Q: The target is a YqcC family protein from Alteromonas, and the binder is a nanobody, each numbered sequentially along its chain.

Target: MDQAMQLLNTLEQQLRHAGLWSQHAPVQGVDSHVPFAADIMPFQQWLQFVLLPRLRELCEQDKPLPSMAVAPAAEMYLPDETAIIDTLTQLDRLAAGTEHD

Starting nanobody: QVQLVETGGGLVQPGGSLRLSCTASGFTFSDKWMTWYRQAPGKQRELVAVITSSGGSTNYTDSVRGRFTISRDNTKNMVYLQMNSLKPEDTAVYYCNVDFGGSWGQGTQVTVSS

The two are predicted to dock like this:
């Protein structure tokens, strides 16, 4: 759990450093007549507004992380962000409980 | 409780087309990102296509860009992969997936052979 929370905090810092952290209201903000605009949410905003809050909640509740494969998506959407990809790779491994067969 | 059932695979000649379907249940479909992955014999499973929750944004791995189209119907809890201009290297078992998670169905075999 402490390792998971450390990785989540690192991911936020990396998103901020890369200029990928939104400072506007969620869902491209603030268009009051548009429902949630998930269809125009770029991948980094999905990380910021969907993934991070969900995983932080689980960590705070001492619940296991869900199995996930987010790092391949980061390679697709953010191919030049090697630090972000590495952090997501570590999160994927931690969530999977790394097999030692 | 997540269930993903892929259909629509088959044998097709190079240059042909197939449309894959995925029926999803056990979760709130309309607020989840949906994806297609594929796994060829002896290879690791790879991400192929992504569609956002409402279907307004898509992305693809470079090898299928321009040939494959992912779409979804949130009223039917369905996601689709239209596959055009198929090549032998597209031969694989295709899997749909939710929110990049680890829940997998049986997949559907696509074989592209002359």
């Amino acid at each position: 759990m402490d390792q998971a929370m450390q990785l989540l905090n690192t991911l936020e810092q990396q998103l901020r450093h890369a200029g990928l952290w939104s400072q506007h209201a969620p869902v491209q903000g603030v268009d009051s007549h548009v429902p949630f605009a998930a269809d125009i949410m770029p991948f980094q905003q999905w990380l910021q507004f969907v993934l991070l809050p969900r995983l932080r909640e689980l960590c705070e509740q001492d619940k296991p992380l869900p199995s996930m494969a987010v790092a391949p998506a980061a390679e697709m959407y953010l191919p030049d962000e090697t630090a972000i990809i590495d952090t997501l790779t570590q999160l994927d491994r931690l969530a999977a409980g790394t097999e030692h067969d | 409780q997540v269930q993903l059932v892929e259909t629509g695979g088959g044998l097709v000649q190079p240059g042909g087309s197939l449309r894959l379907s995925c029926t999803a249940s056990g979760f709130t479909f309309s607020d989840k990102w949906m994806t297609w992955y594929r796994q060829a014999p002896g290879k690791q499973r790879e991400l192929v296509a992504v569609i956002t929750s409402s279907g307004g944004s898509t992305n693809y791995t470079d090898s299928v860009r321009g040939r494959f189209t992912i779409s979804r119907d949130n009223t039917k809890n369905m996601v689709y992969l239209q596959m055009n201009s198929l090549k032998p290297e597209d031969t694989a078992v295709y899997y749909c997936n939710v929110d990049f998670g680890g829940s997998w169905g049986q997949g559907t075999q696509v074989t592209v052979s002359s």

A: All structures and binding outcomes here come from computation, and none is a measurement.

Q: The first step makes T52W and N59I in the nanobody's CDR2 loop, with D99A and F100Y in CDR3. What happens?

A: Predicted binding is weaker, so the start remains the running best. Neither design can be placed reliably on the target, leaving no contacts to explain why.

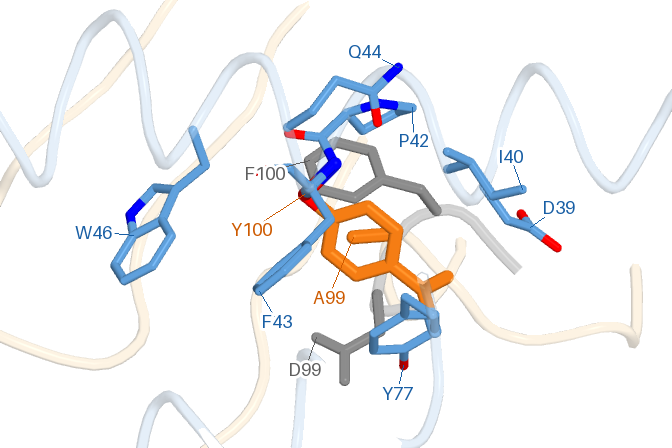
F100Y and D99A near target D39, F43, W46 and Y77, with the old binder laid onto the new pose; old side chains are gray, new ones orange and target residues blue. Dashes in these pictures mark polar contacts in a single prediction; the discussion ignores those that don't recur across predictions.

Q: What about D99G alone, in CDR3?

A: It brings a predicted gain and is kept. The nanobody now has a defined pose, although G99 makes no consistent target contact. Glycine's flexibility or the removal of aspartate may help the loop settle.

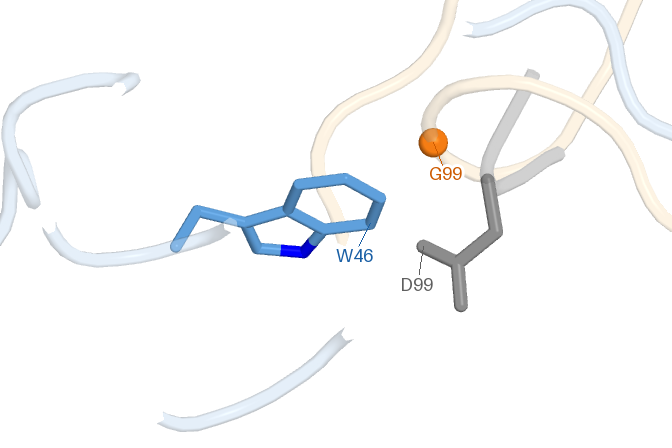
D99G beside target W46.

Q: And F100H, next door?

A: That is a large predicted loss, so F100 stays. The phenylalanine nestles against target F43, W46, A73 and Y77, and its backbone hydrogen-bonds to that of target A69. With histidine, the pose becomes uncertain. A smaller, more polar ring probably suits this hydrophobic patch poorly.

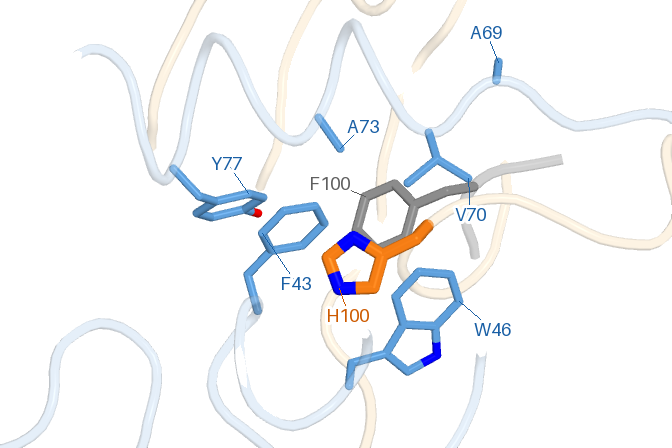
F100H among target F43, W46, A73 and Y77.

Q: How does G102I, also in CDR3, fare?

A: It is predicted to strengthen binding and becomes the running best. Glycine's backbone hydrogen bond with target S67 gives way to isoleucine packing against target W46, L51, R54 and P66, which plausibly buries more nonpolar surface. The pose shifts too: binder S54 gains a hydrogen bond to target D39, and the backbone bond with target A69 passes from binder F100 to G101.

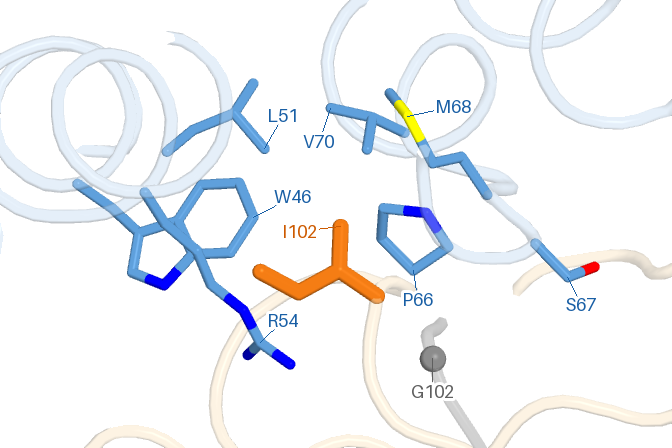
G102I with target W46, L51, R54, P66 and S67.

Q: What if CDR3 takes G101R together with I102G?

A: Predicted binding is stronger, and both swaps carry forward. Binder R101 forms a salt bridge with target D101, while G102 trades the isoleucine's packing for its earlier bond with target S67. As the pose shifts, binder F100 recovers the bond to target A69 and meets V70, and binder Y37 meets target P72. Binder W33 and F100 leave target Y77, and binder R45 loses its bond to target S67.

Only G101R separates this design from the D99G one, so arginine earns the credit over that design, perhaps through charge pairing.

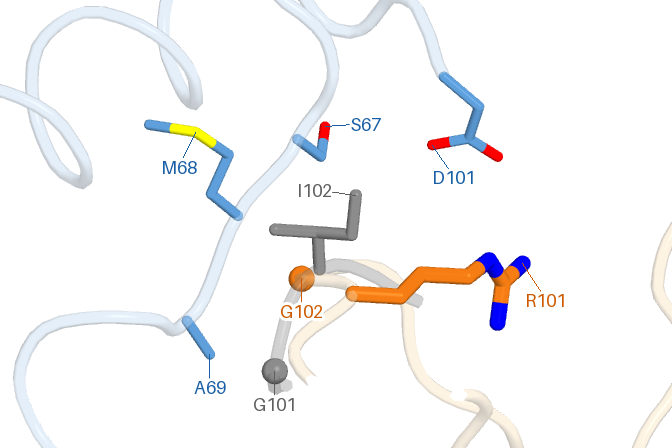
G101R and I102G near target S67, A69 and D101, with the old binder laid onto the new pose.

Q: What does S30R do in CDR1?

A: Predicted binding is about unchanged, and S30 stays. Neither side chain engages the target steadily. A hydrogen bond from binder S103 to target D101 disappears at no evident cost.

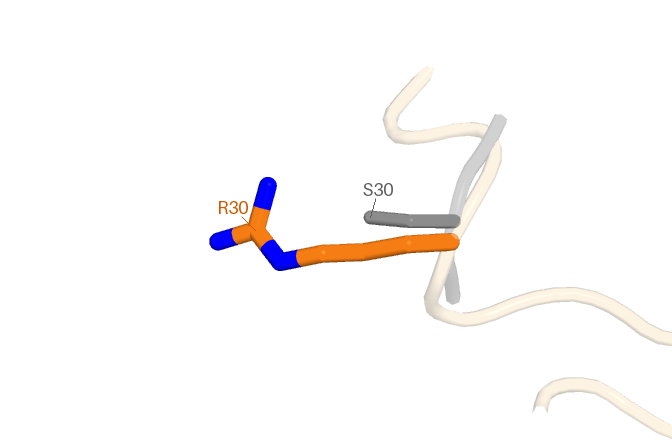
S30R, with no target residue close enough to draw.

Q: How about S54F in CDR2 with R101S in CDR3?

A: The pair is predicted to weaken binding and is dropped. Binder S54 hydrogen-bonds to target D39 through both backbone and side chain, whereas phenylalanine finds no lasting partner. Binder S101 only grazes target S67, M68 and A69, and the salt bridge is gone, as is binder S103's bond. Either swap could be responsible.

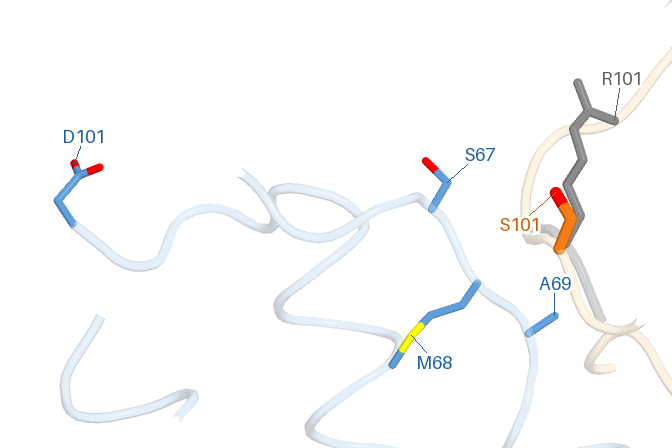
R101S near target S67, M68, A69 and D101.

Q: And N59F, in CDR2?

A: A predicted loss follows, so N59 stays. Asparagine lies against target M76 and Y77, but phenylalanine keeps only Y77, and binder S103 again loses its bond. The ring may be too bulky to fit against both.

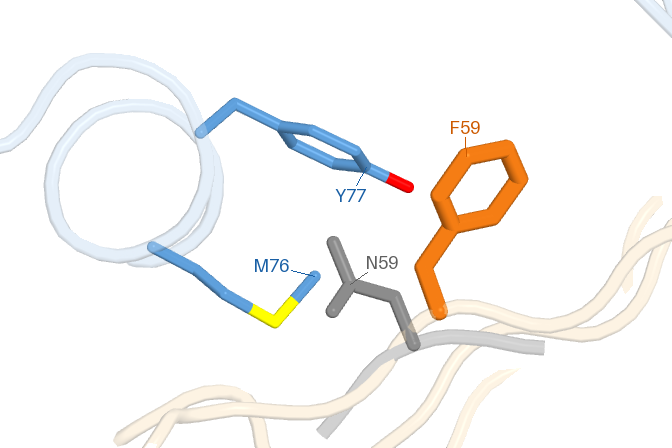
N59F beside target M76 and Y77.

Q: What comes of S54K in the same loop?

A: Predicted binding holds about level, and the swap is not kept. Lysine retains the backbone bond to target D39 and replaces serine's side-chain bond with packing, suggesting that the hydroxyl is dispensable.

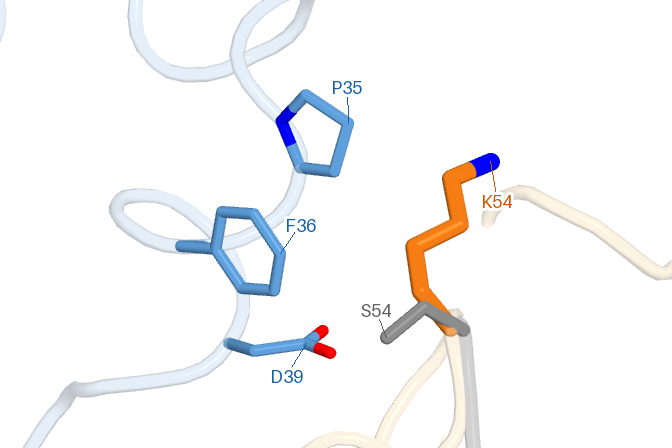
S54K with target P35, F36 and D39.

Q: Suppose CDR2 takes S53A and S57L?

A: Predicted binding is much weaker, and the running best stands. Position 53 loses its backbone bond to target D39, and binder S103 its bond to target D101. Position 57 goes from brushing target D39 to resting on I40. These contacts do not clearly explain so large a drop, and neither swap is isolated.

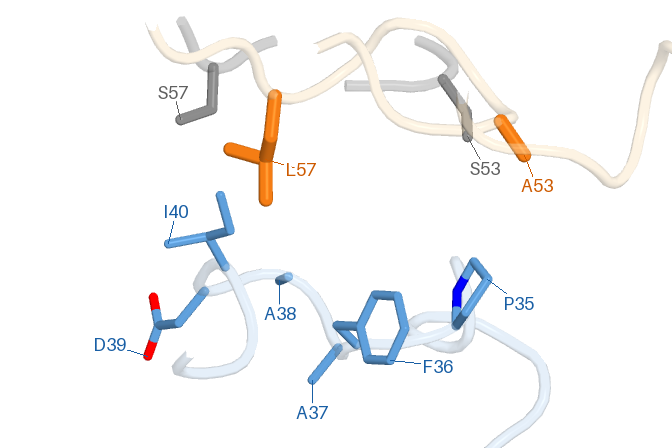
S53A and S57L along the target loop from P35 to I40.

Q: The next step combines D31E and W33F in CDR1 with S53N and S54A in CDR2. What is the result?

A: Together they give a predicted gain and become the running best. Binder E31 brushes target F36, where aspartate had no steady partner. Position 33 gives up packing against target A38 and D39 for a light touch on W46. The serines' bonds to target D39 vanish, with N53 just reaching target A37 and D39, and A54 only D39. Binder V50 also leaves target M76, and binder S103 loses its bond. Contacts mostly thin out, so they do not explain the gain.

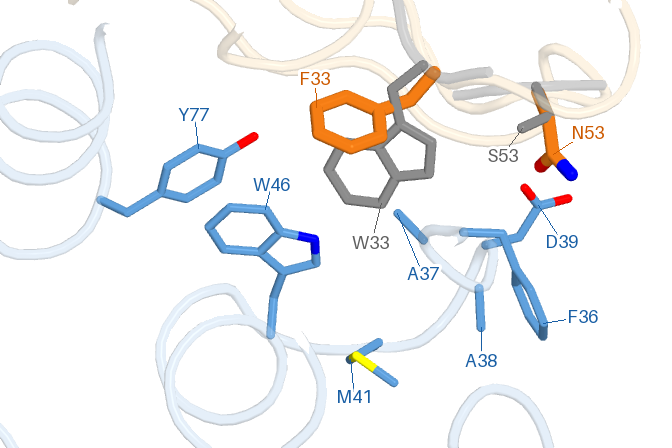
W33F and S53N near target A37, A38, D39 and W46.

Q: Then N53T, in CDR2?

A: It makes little difference to predicted binding, so N53 remains. Asparagine skims target A37 and D39, and threonine only A37, so little seems to be at stake.

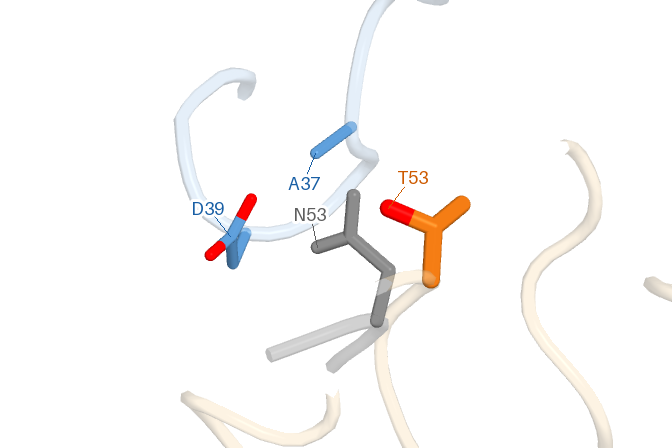
N53T beside target A37 and D39.

Q: What about K32Y and F33W in CDR1, plus N53S and A54K in CDR2?

A: This set is predicted to weaken binding and is discarded. Y32 loses lysine's faint contact with target P35, and position 33 exchanges a light touch on target W46 for others on A38, M41 and Y77. Binder S53, K54, T52 and G56 all gain hydrogen bonds to target D39. The contacts leave the loss unexplained, but more bonds to that aspartate evidently guarantee nothing.

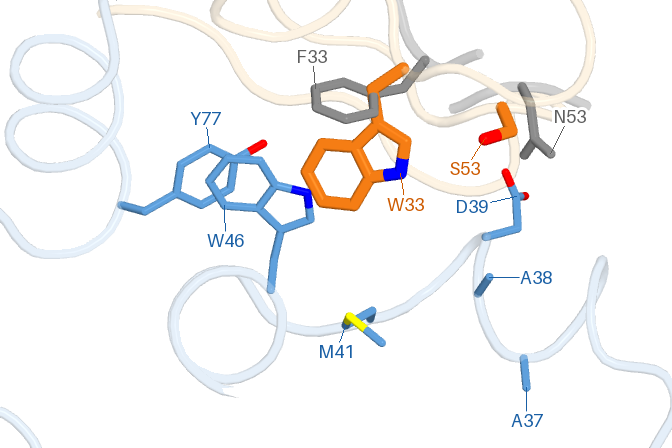
F33W and N53S near target A38, D39, M41, W46 and Y77.

Q: How do E31L in CDR1 and S103K in CDR3 fare?

A: They amount to a predicted loss, and neither is kept. Position 103 moves from grazing target S67 to lying against target D101, and binder R101 regains its salt bridge, which is absent in the running best. However, L31 loses the slight contact with target F36, and binder N59 leaves target M76. Those losses may outweigh the charge pairing.

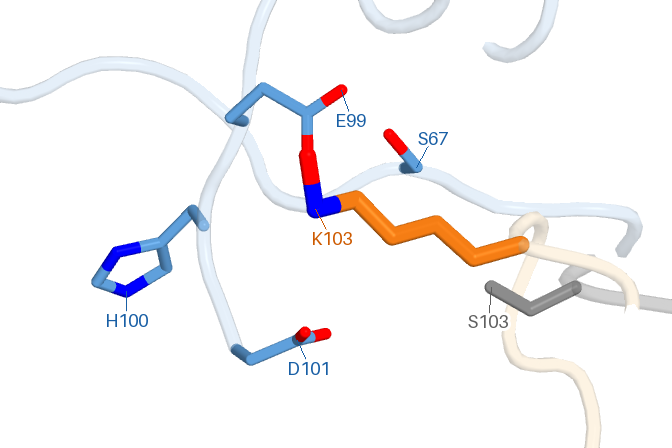
S103K near target S67, E99, H100 and D101.

Q: And E31V and K32P in CDR1, N53D in CDR2 and G102K in CDR3?

A: Predicted binding is far weaker, so the running best stays. No reliable pose remains to compare with the earlier light contacts on target P35, F36, A37 and D39, or binder G102's backbone bond with target S67. Proline might distort CDR1, aspartate might repel target D39, or lysine might crowd CDR3, but these effects cannot be separated.

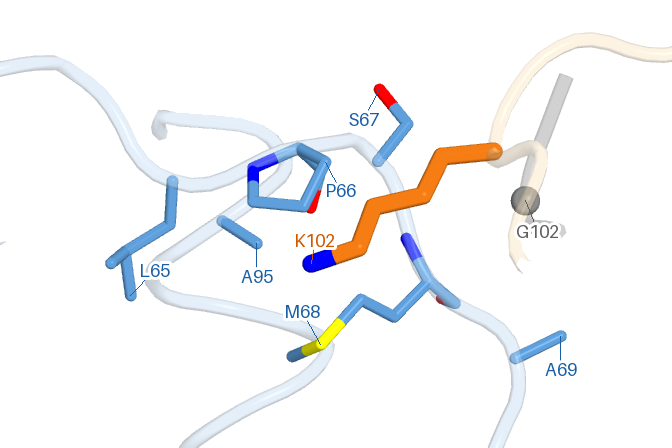
G102K near target P66, S67 and M68, with the variant laid onto the earlier design's pose.

Q: What does T52N do in CDR2?

A: Predicted binding is essentially the same, and T52 stays. Threonine hydrogen-bonds to and rests against target D39, while asparagine bonds to the backbone of target A38 and leans on I40. Binder F33 and V50 also reach target I40, and binder T61 meets target M76, but binder N59 leaves target Y77. The exchanges appear to balance.

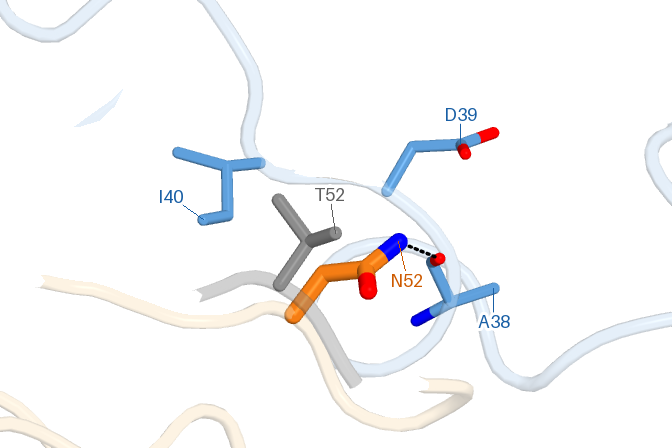
T52N with target A38, D39 and I40.

Q: Which design is best overall?

A: It is the one carrying D31E, W33F, S53N, S54A, D99G and G101R. Its predicted binding is far stronger than the start's, and its interface is modelled with confidence.

Final nanobody: QVQLVETGGGLVQPGGSLRLSCTASGFTFSEKFMTWYRQAPGKQRELVAVITNAGGSTNYTDSVRGRFTISRDNTKNMVYLQMNSLKPEDTAVYYCNVGFRGSWGQGTQVTVSS

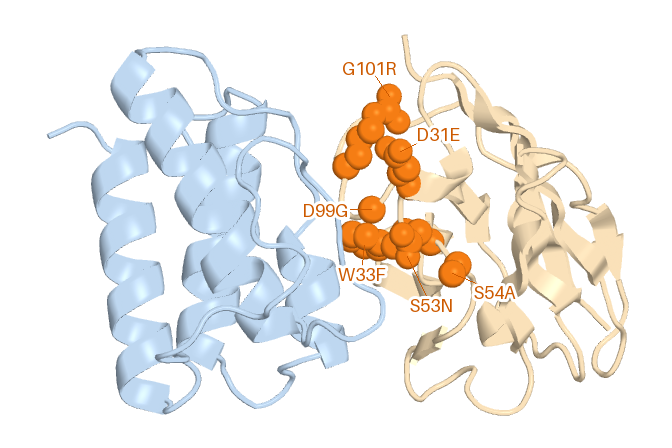
The whole final complex, with the target pale blue, the binder pale orange and side chains that differ from the start as orange spheres.

Q: So what does this target want from a binder?

A: The predictions favor a nonpolar aromatic ring at binder position 100, where phenylalanine sits against target F43, W46, V70 and A73. Backbone bonds from binder F100 to target A69 and from binder G102 to target S67 hold CDR3 alongside. Glycine is favored at binder 99 and arginine at 101, although the salt bridge does not persist. Isoleucine also fits at 102, in a shifted pose.

Around this core, binder framework residues Y37, L47 and W104 cover target A69, P72, A73 and M76 with aromatic and aliphatic side chains, and binder V50 meets target Y77, though no swap tests these positions. In CDR2, the predictions favor compact polar residues: threonine or asparagine at 52, by the target's D39 loop, and asparagine at 59, against target M76 and Y77.

They disfavor histidine at binder 100, aspartate at 99 and phenylalanine at 59, and they do not reliably reward extra polar contacts with target D39 or D101.